The target was a Rop-like protein from Pseudomonadota: MVDLTKEERAAITATMKRVALLMDEIGWATPLAELTEAQVRALIEEAVEGFREAMSDIARAQTPEVPF

The starting binder was a nanobody (VHH) of 117 residues: QLQLVESGGGLVQAGGSMRLSCAASGFIKRYEMGWHRQAPGKQRELVAKILPPFIDYDDSVKGRFTISRDNTKNTVYLQMNSLKVEDTAVYYCAAENIYSVGGPAYWGQGTQVTVSS

Folding the sequences together gives this model.
Amino acid sequence: MVDLTKEERAAITATMKRVALLMDEIGWATPLAELTEAQVRALIEEAVEGFREAMSDIARAQTPEVPF
Amino acid sequence: QLQLVESGGGLVQAGGSMRLSCAASGFIKRYEMGWHRQAPGKQRELVAKILPPFIDYDDSVKGRFTISRDNTKNTVYLQMNSLKVEDTAVYYCAAENIYSVGGPAYWGQGTQVTVSS
Repeated sequence: MVDLTKEERAAITATMKRVALLMDEIGWATPLAELTEAQVRALIEEAVEGFREAMSDIARAQTPEVPF
Repeated sequence: QLQLVESGGGLVQAGGSMRLSCAASGFIKRYEMGWHRQAPGKQRELVAKILPPFIDYDDSVKGRFTISRDNTKNTVYLQMNSLKVEDTAVYYCAAENIYSVGGPAYWGQGTQVTVSS
């Protein structure tokens, strides 16, 4: 099993906050089964982008880090 | 540039209640807002933070303190009940950009809370 690094856990936490803003726009009351393809795609894209940006920010603040 | 101004601090007896307010100079919707405190001789510590639906409290204040925010008034509140002498500190309002991992970007000047026994 691949354990998450400290950096990866921090990046996921930052990403959760971005995804939460997108969910606020969609509506938190929306059942998962009722999400449109466009909404699901937007959520996935936000998660991928958010994680990449958070990992990049962490890397800029550190000496060479351990690979994921 | 977001400016934060705390108010509502003062002297209160142990067991009492107090409400702190933090007025922001701009829109707070995209910020995780929080309260930190610094007691004499101690490091500044997180008390509570809020980005709906996420709310997080330090264990020492759970059940006694309630953070809330009003995005239309650009204001954050900290309701403090069942106050203890160890809650004595300078309380700071803070705003953290959710698109950054560097911690709070903006801080208020602080408001003193003193709890007497």

The site was largely helical. With each chain numbered sequentially, rather than by an antibody scheme, target Lys17 was surrounded by binder Glu32, Leu51 and Ile98, with the like charge of binder Lys49 nearby. Arg30 of CDR1 rested against target Leu21, while Pro53 and Phe54 of CDR2 between them covered target Trp28, Met16 and Ala20. From CDR3, Tyr99 met target Arg18, and Val101 reached target Ala54 and Asp57.

All structures and binding effects described here came from computation, not experiment. Each mutant was made from, and compared with, the best design up to that point, termed the reference.

For the G102T mutant, binding was expected to be on par with that of the reference. Gly102, in CDR3, had made no steady contact, and threonine only grazed target Ala61. Although binder Lys29 also settled against target Leu21, these additions apparently counted for little, and glycine was retained.

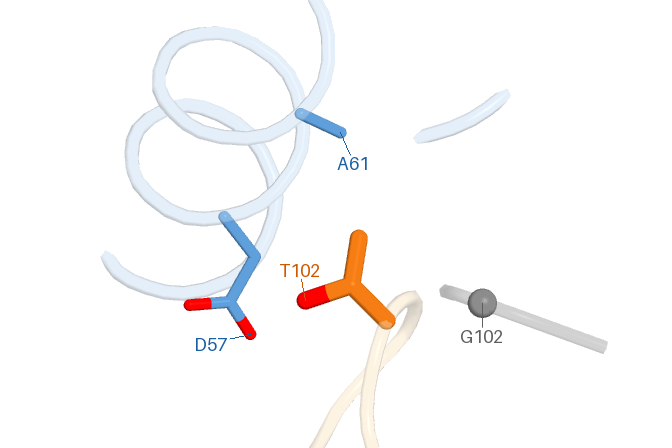
G102T near target Asp57 and Ala61, with the old side chain in gray, the new one in orange and target residues in blue. Only one of the repeated predictions is pictured each time, with dashes for its possible hydrogen bonds; the text follows the consensus of the predictions, so the two can differ.

With I98F, predicted binding went down. Ile98, in CDR3, had lain against target Lys17 and Leu21, whereas the mutant could not be placed with confidence. Since phenylalanine is also hydrophobic, the likely difficulty was fitting a larger, rigid ring between these side chains. The substitution was dropped.

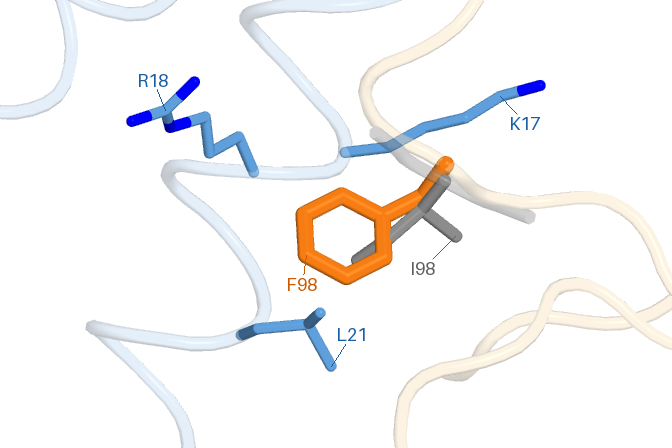
I98F with target Lys17, Arg18 and Leu21.

The Y99R mutant had a computed affinity similar to that of the reference. Like the CDR3 tyrosine it replaced, arginine lay along target Arg18, and it added a salt bridge to target Glu53. Binder Ile98 and Val101 also gained contacts with target Arg18 and Ile58, respectively. Placing a positive charge beside Arg18 may have cancelled these gains, and tyrosine was kept.

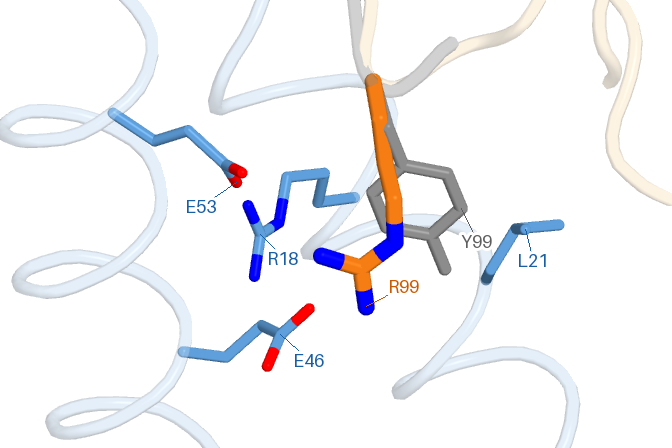
Y99R with target Arg18, Leu21, Glu46 and Glu53.

E32D was predicted to make essentially no difference to binding. In CDR1, Glu32 had both leaned against target Lys17 and formed a salt bridge with it. The shorter aspartate preserved only the salt bridge, suggesting that charge pairing was the more important role. The reference was unchanged.

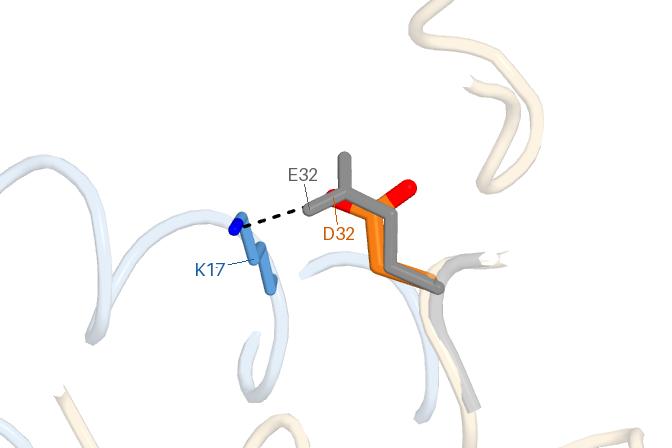
E32D beside target Lys17.

For F54L, modelled binding strength was lower than for the reference. Phe54 had covered target Met16 and Ala20, but no reliable arrangement emerged with leucine. Hydrophobicity alone thus seemed insufficient, perhaps because a flat ring covers this patch more fully than a branched chain. Leucine was not adopted.

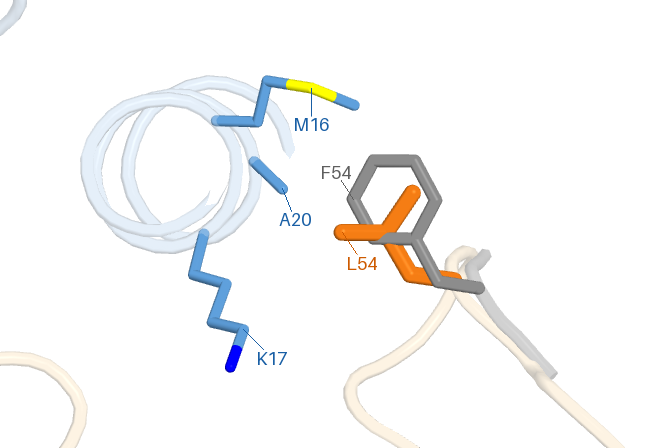
F54L with target Met16, Lys17 and Ala20.

E32Y appeared to impair binding in the prediction and was set aside. It removed the carboxylate that had paired with target Lys17, and the resulting complex was too uncertain for new contacts to be assigned. Given that aspartate had been tolerated, lost charge, added bulk or both were plausible causes.

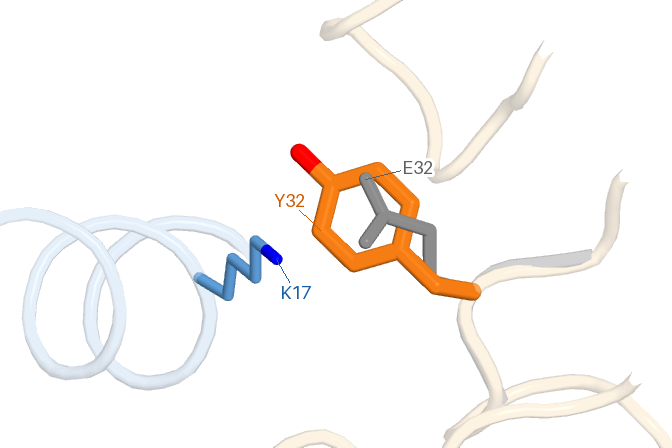
E32Y laid onto the reference pose, beside target Lys17.

The F54Y mutant was expected to bind more strongly than the reference. Tyrosine covered target Met16 and Ala20 just as phenylalanine had, so the contacts did not explain the gain. The aromatic ring was preserved, but no partner was identified for the added hydroxyl. This mutant became the reference.

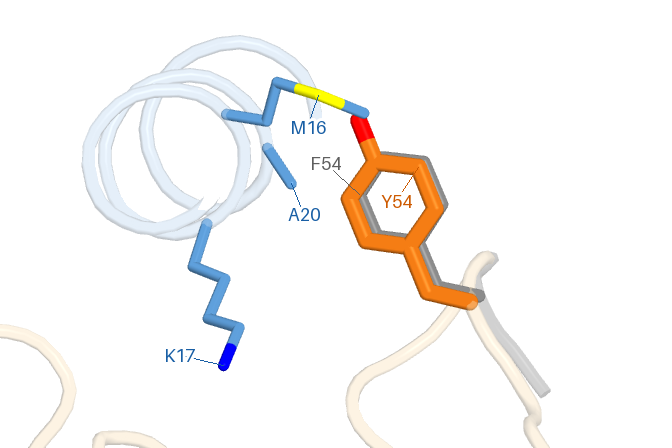
F54Y with target Met16, Lys17 and Ala20.

With K29H, predicted binding stayed about where it was. Lys29, in CDR1, had only brushed target Leu21 and Asp24, and histidine kept just a marginal contact with Leu21. Exchanging one loosely engaged side chain for another seemed to matter little, and lysine remained.

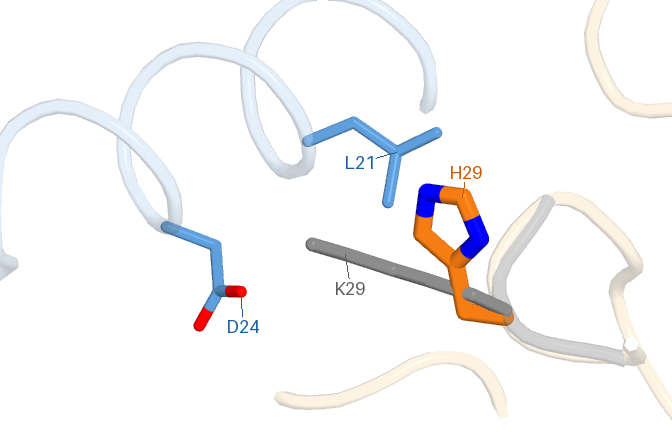
K29H near target Leu21 and Asp24.

The Y54H mutant had a far lower computed affinity than the reference and was discarded. No well-defined arrangement replaced the tyrosine's contacts with target Met16 and Ala20. Histidine, although aromatic, is smaller and more polar, which probably made it a poor match for these nonpolar side chains.

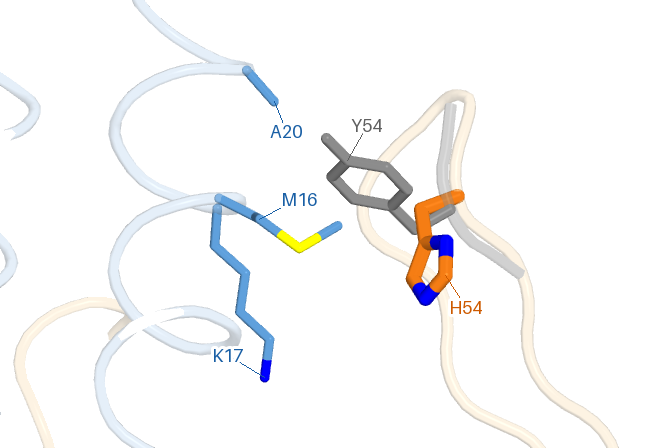
Y54H laid onto the reference pose, with target Met16, Lys17 and Ala20.

I98E was predicted to make binding much weaker and was rejected. Glutamate could in principle have paired with target Lys17, but the mutant had no dependable binding geometry. Isoleucine had presumably been engaging the hydrocarbon portion of that lysine together with target Leu21, a setting in which burying a carboxylate would be costly.

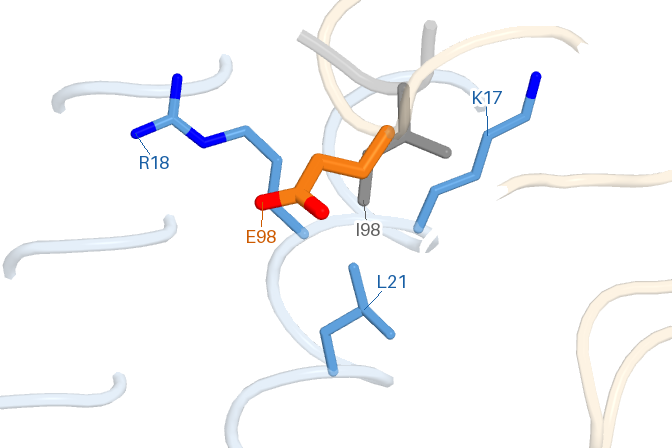
I98E with target Lys17, Arg18 and Leu21.

For Y54T, modelled binding strength fell far below that of the reference. The mutant's contacts could not be established, but threonine was probably too short to span target Met16 and Ala20 as tyrosine had. Together with leucine and histidine, it pointed to a need for a large aromatic ring, and Tyr54 was retained.

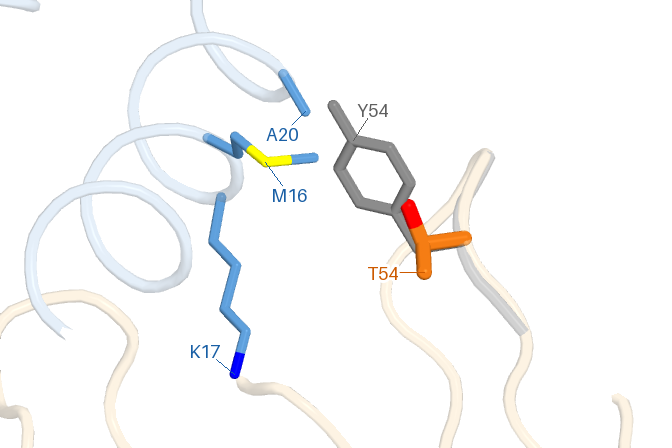
Y54T laid onto the reference pose, with target Met16, Lys17 and Ala20.

P53M appeared to impair predicted binding severely and was not kept. Pro53 had rested on Trp28, in a loop of the target, whereas the placement of the mutant was uncertain. Proline stacks well on aromatic rings and restrains the backbone, and a flexible methionine may have sacrificed both advantages.

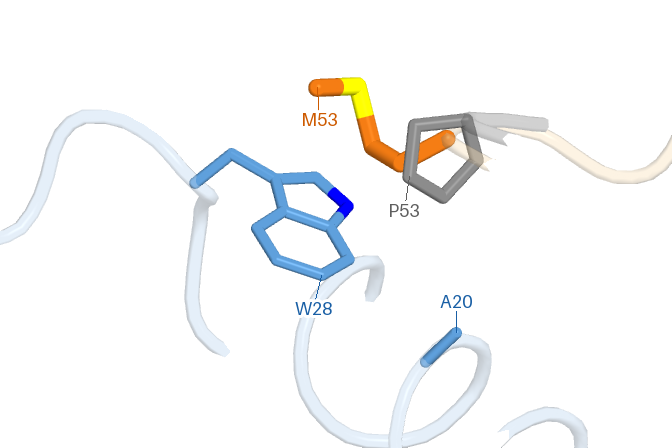
P53M with target Ala20 and Trp28.

When E32Y was made again, now alongside Tyr54, binding was expected to be much weaker than that of the reference. The salt bridge to target Lys17 was again forfeited, and no trustworthy complex emerged. Tyr54 evidently did not make the substitution tolerable, so Glu32 stayed.

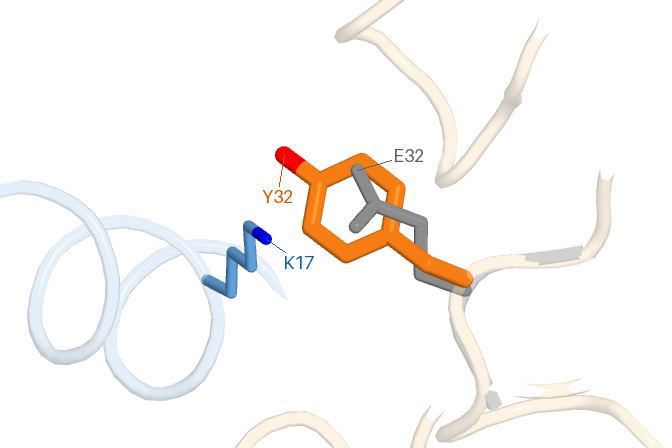
E32Y laid onto the pose of the Tyr54 reference, beside target Lys17.

With P53I, predicted binding dropped sharply. Isoleucine offered a hydrophobic side chain less flexible than methionine, yet it gave no convincing replacement for the contact between proline and target Trp28. This suggested that compact shape or backbone restraint mattered more than hydrophobic bulk, and proline was kept.

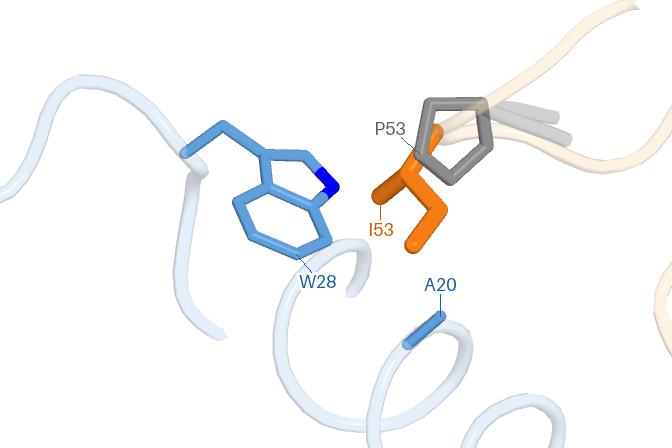
P53I with target Ala20 and Trp28.

The I98V mutant had a higher computed affinity than the reference. Valine, though one carbon smaller, kept the contacts with target Lys17 and Leu21 and added one with Arg18. The trimmed side chain may have let CDR3 sit more snugly against the helix while remaining nonpolar. The F54Y+I98V design became the reference.

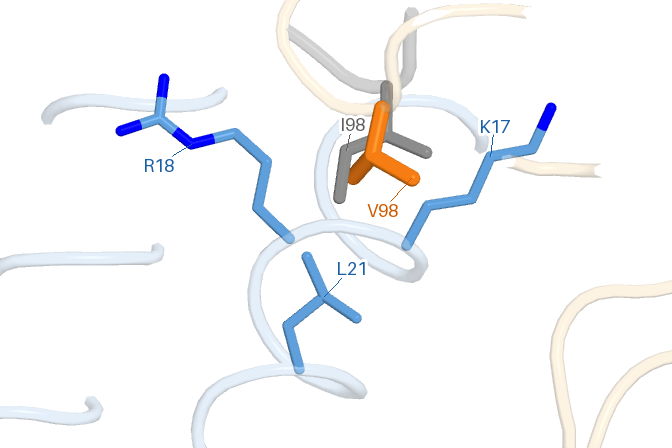
I98V with target Lys17, Arg18 and Leu21.

S100R was predicted to make binding much stronger. Ser100, in CDR3, had scarcely reached target Asp57, whereas arginine formed a salt bridge with it. Binder Val101 also gained a backbone hydrogen bond to that aspartate. The long, positive side chain probably anchored the loop at an acidic group that had been underused, and it was carried forward into the reference.

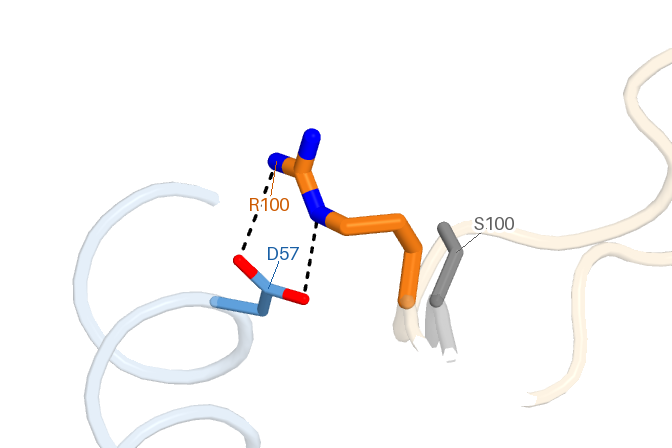
S100R beside target Asp57.

For Y99E, modelled binding strength was far lower than for this new reference. Tyr99 by now lay against target Arg18 and Leu21, but glutamate only skimmed Arg18 and Glu53. Binder Val98 also lost its contact with target Arg18, and a new salt bridge from binder Arg30 to target Glu25 did not compensate. Since arginine had been tolerated earlier, lost packing and an acid near Glu53 were the likely causes. Tyrosine remained.

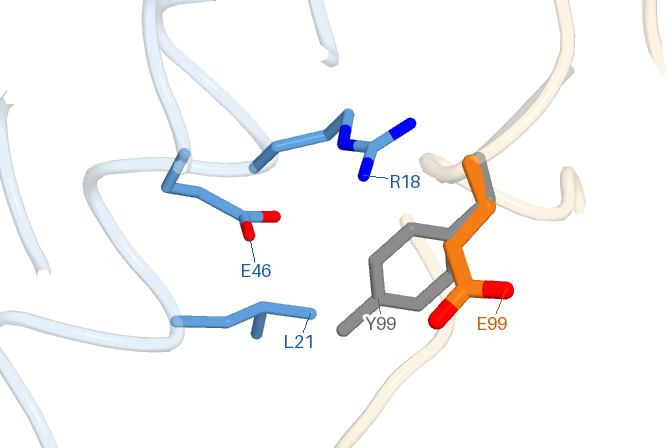
Y99E with target Arg18, Leu21 and Glu46.

V98L appeared to impair binding in the model. Leucine still met target Lys17 and Leu21 but lost Arg18, returning to the pattern seen with isoleucine. This supported the inference that the position suited a small nonpolar side chain, and valine was retained. A new close contact between binder Arg100 and target Asp57 did not offset the loss.

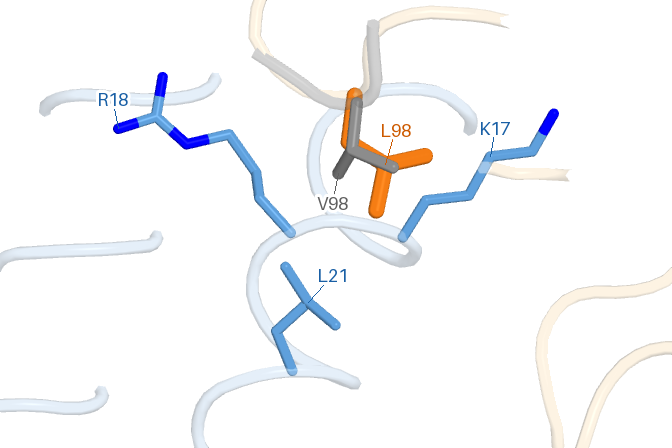
V98L with target Lys17, Arg18 and Leu21.

The P53A mutant was expected to bind far more weakly than the reference and was discarded. Alanine still touched target Trp28, while binder Pro52 and Tyr54 gained contacts with target Asp24 and Lys17, respectively, so the contacts did not account for the decline. With small and large replacements both disfavored, proline's ring and its hold on CDR2 conformation offered the likeliest explanation.

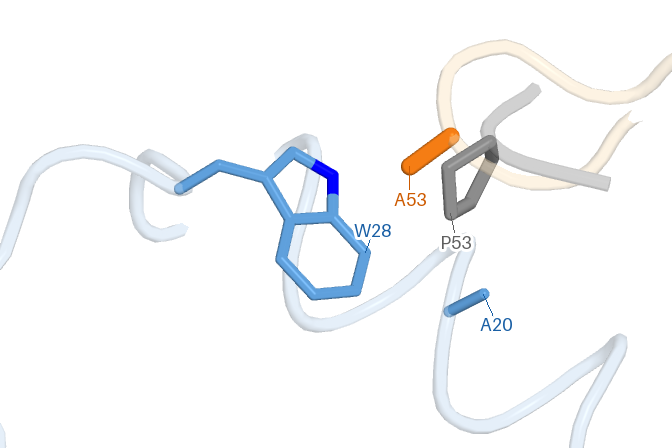
P53A with target Ala20 and Trp28.

The best design overall was F54Y+I98V+S100R, which had a confidently modelled interface and was predicted to bind far better than the starting nanobody. Its sequence was: QLQLVESGGGLVQAGGSMRLSCAASGFIKRYEMGWHRQAPGKQRELVAKILPPYIDYDDSVKGRFTISRDNTKNTVYLQMNSLKVEDTAVYYCAAENVYRVGGPAYWGQGTQVTVSS

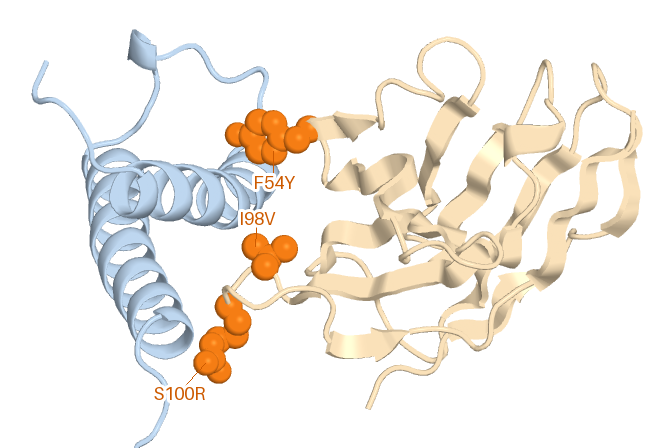
The whole final complex, with the target in pale blue, the binder in pale orange and the side chains of F54Y+I98V+S100R as orange spheres.

Taken together, the predictions favored a binder that fitted the target's nonpolar surfaces closely and paired with the charges beside them. In CDR2, this meant proline at position 53 against target Trp28, and a large aromatic ring at position 54, preferably tyrosine, over target Met16 and Ala20. In CDR3, it meant a compact valine at position 98 among target Lys17, Arg18 and Leu21, and a side chain at position 99 able to lie along Arg18, as tyrosine and arginine both did. The favored charges were an acid at binder position 32 for target Lys17 and arginine at position 100 for target Asp57.

Binder positions 29 and 102 were indifferent to the single substitution tried at each, although Lys29 paired with target Asp24 in the final model. Binder Arg30, Leu51 and Val101 also lined the interface, and Lys49 remained close to target Lys17, but none of these was varied. In the binder, the predictions argued against replacing Pro53, putting a smaller or nonaromatic residue at position 54, enlarging position 98, introducing glutamate at position 98 or 99, or trading the acid at position 32 for a bulky neutral ring.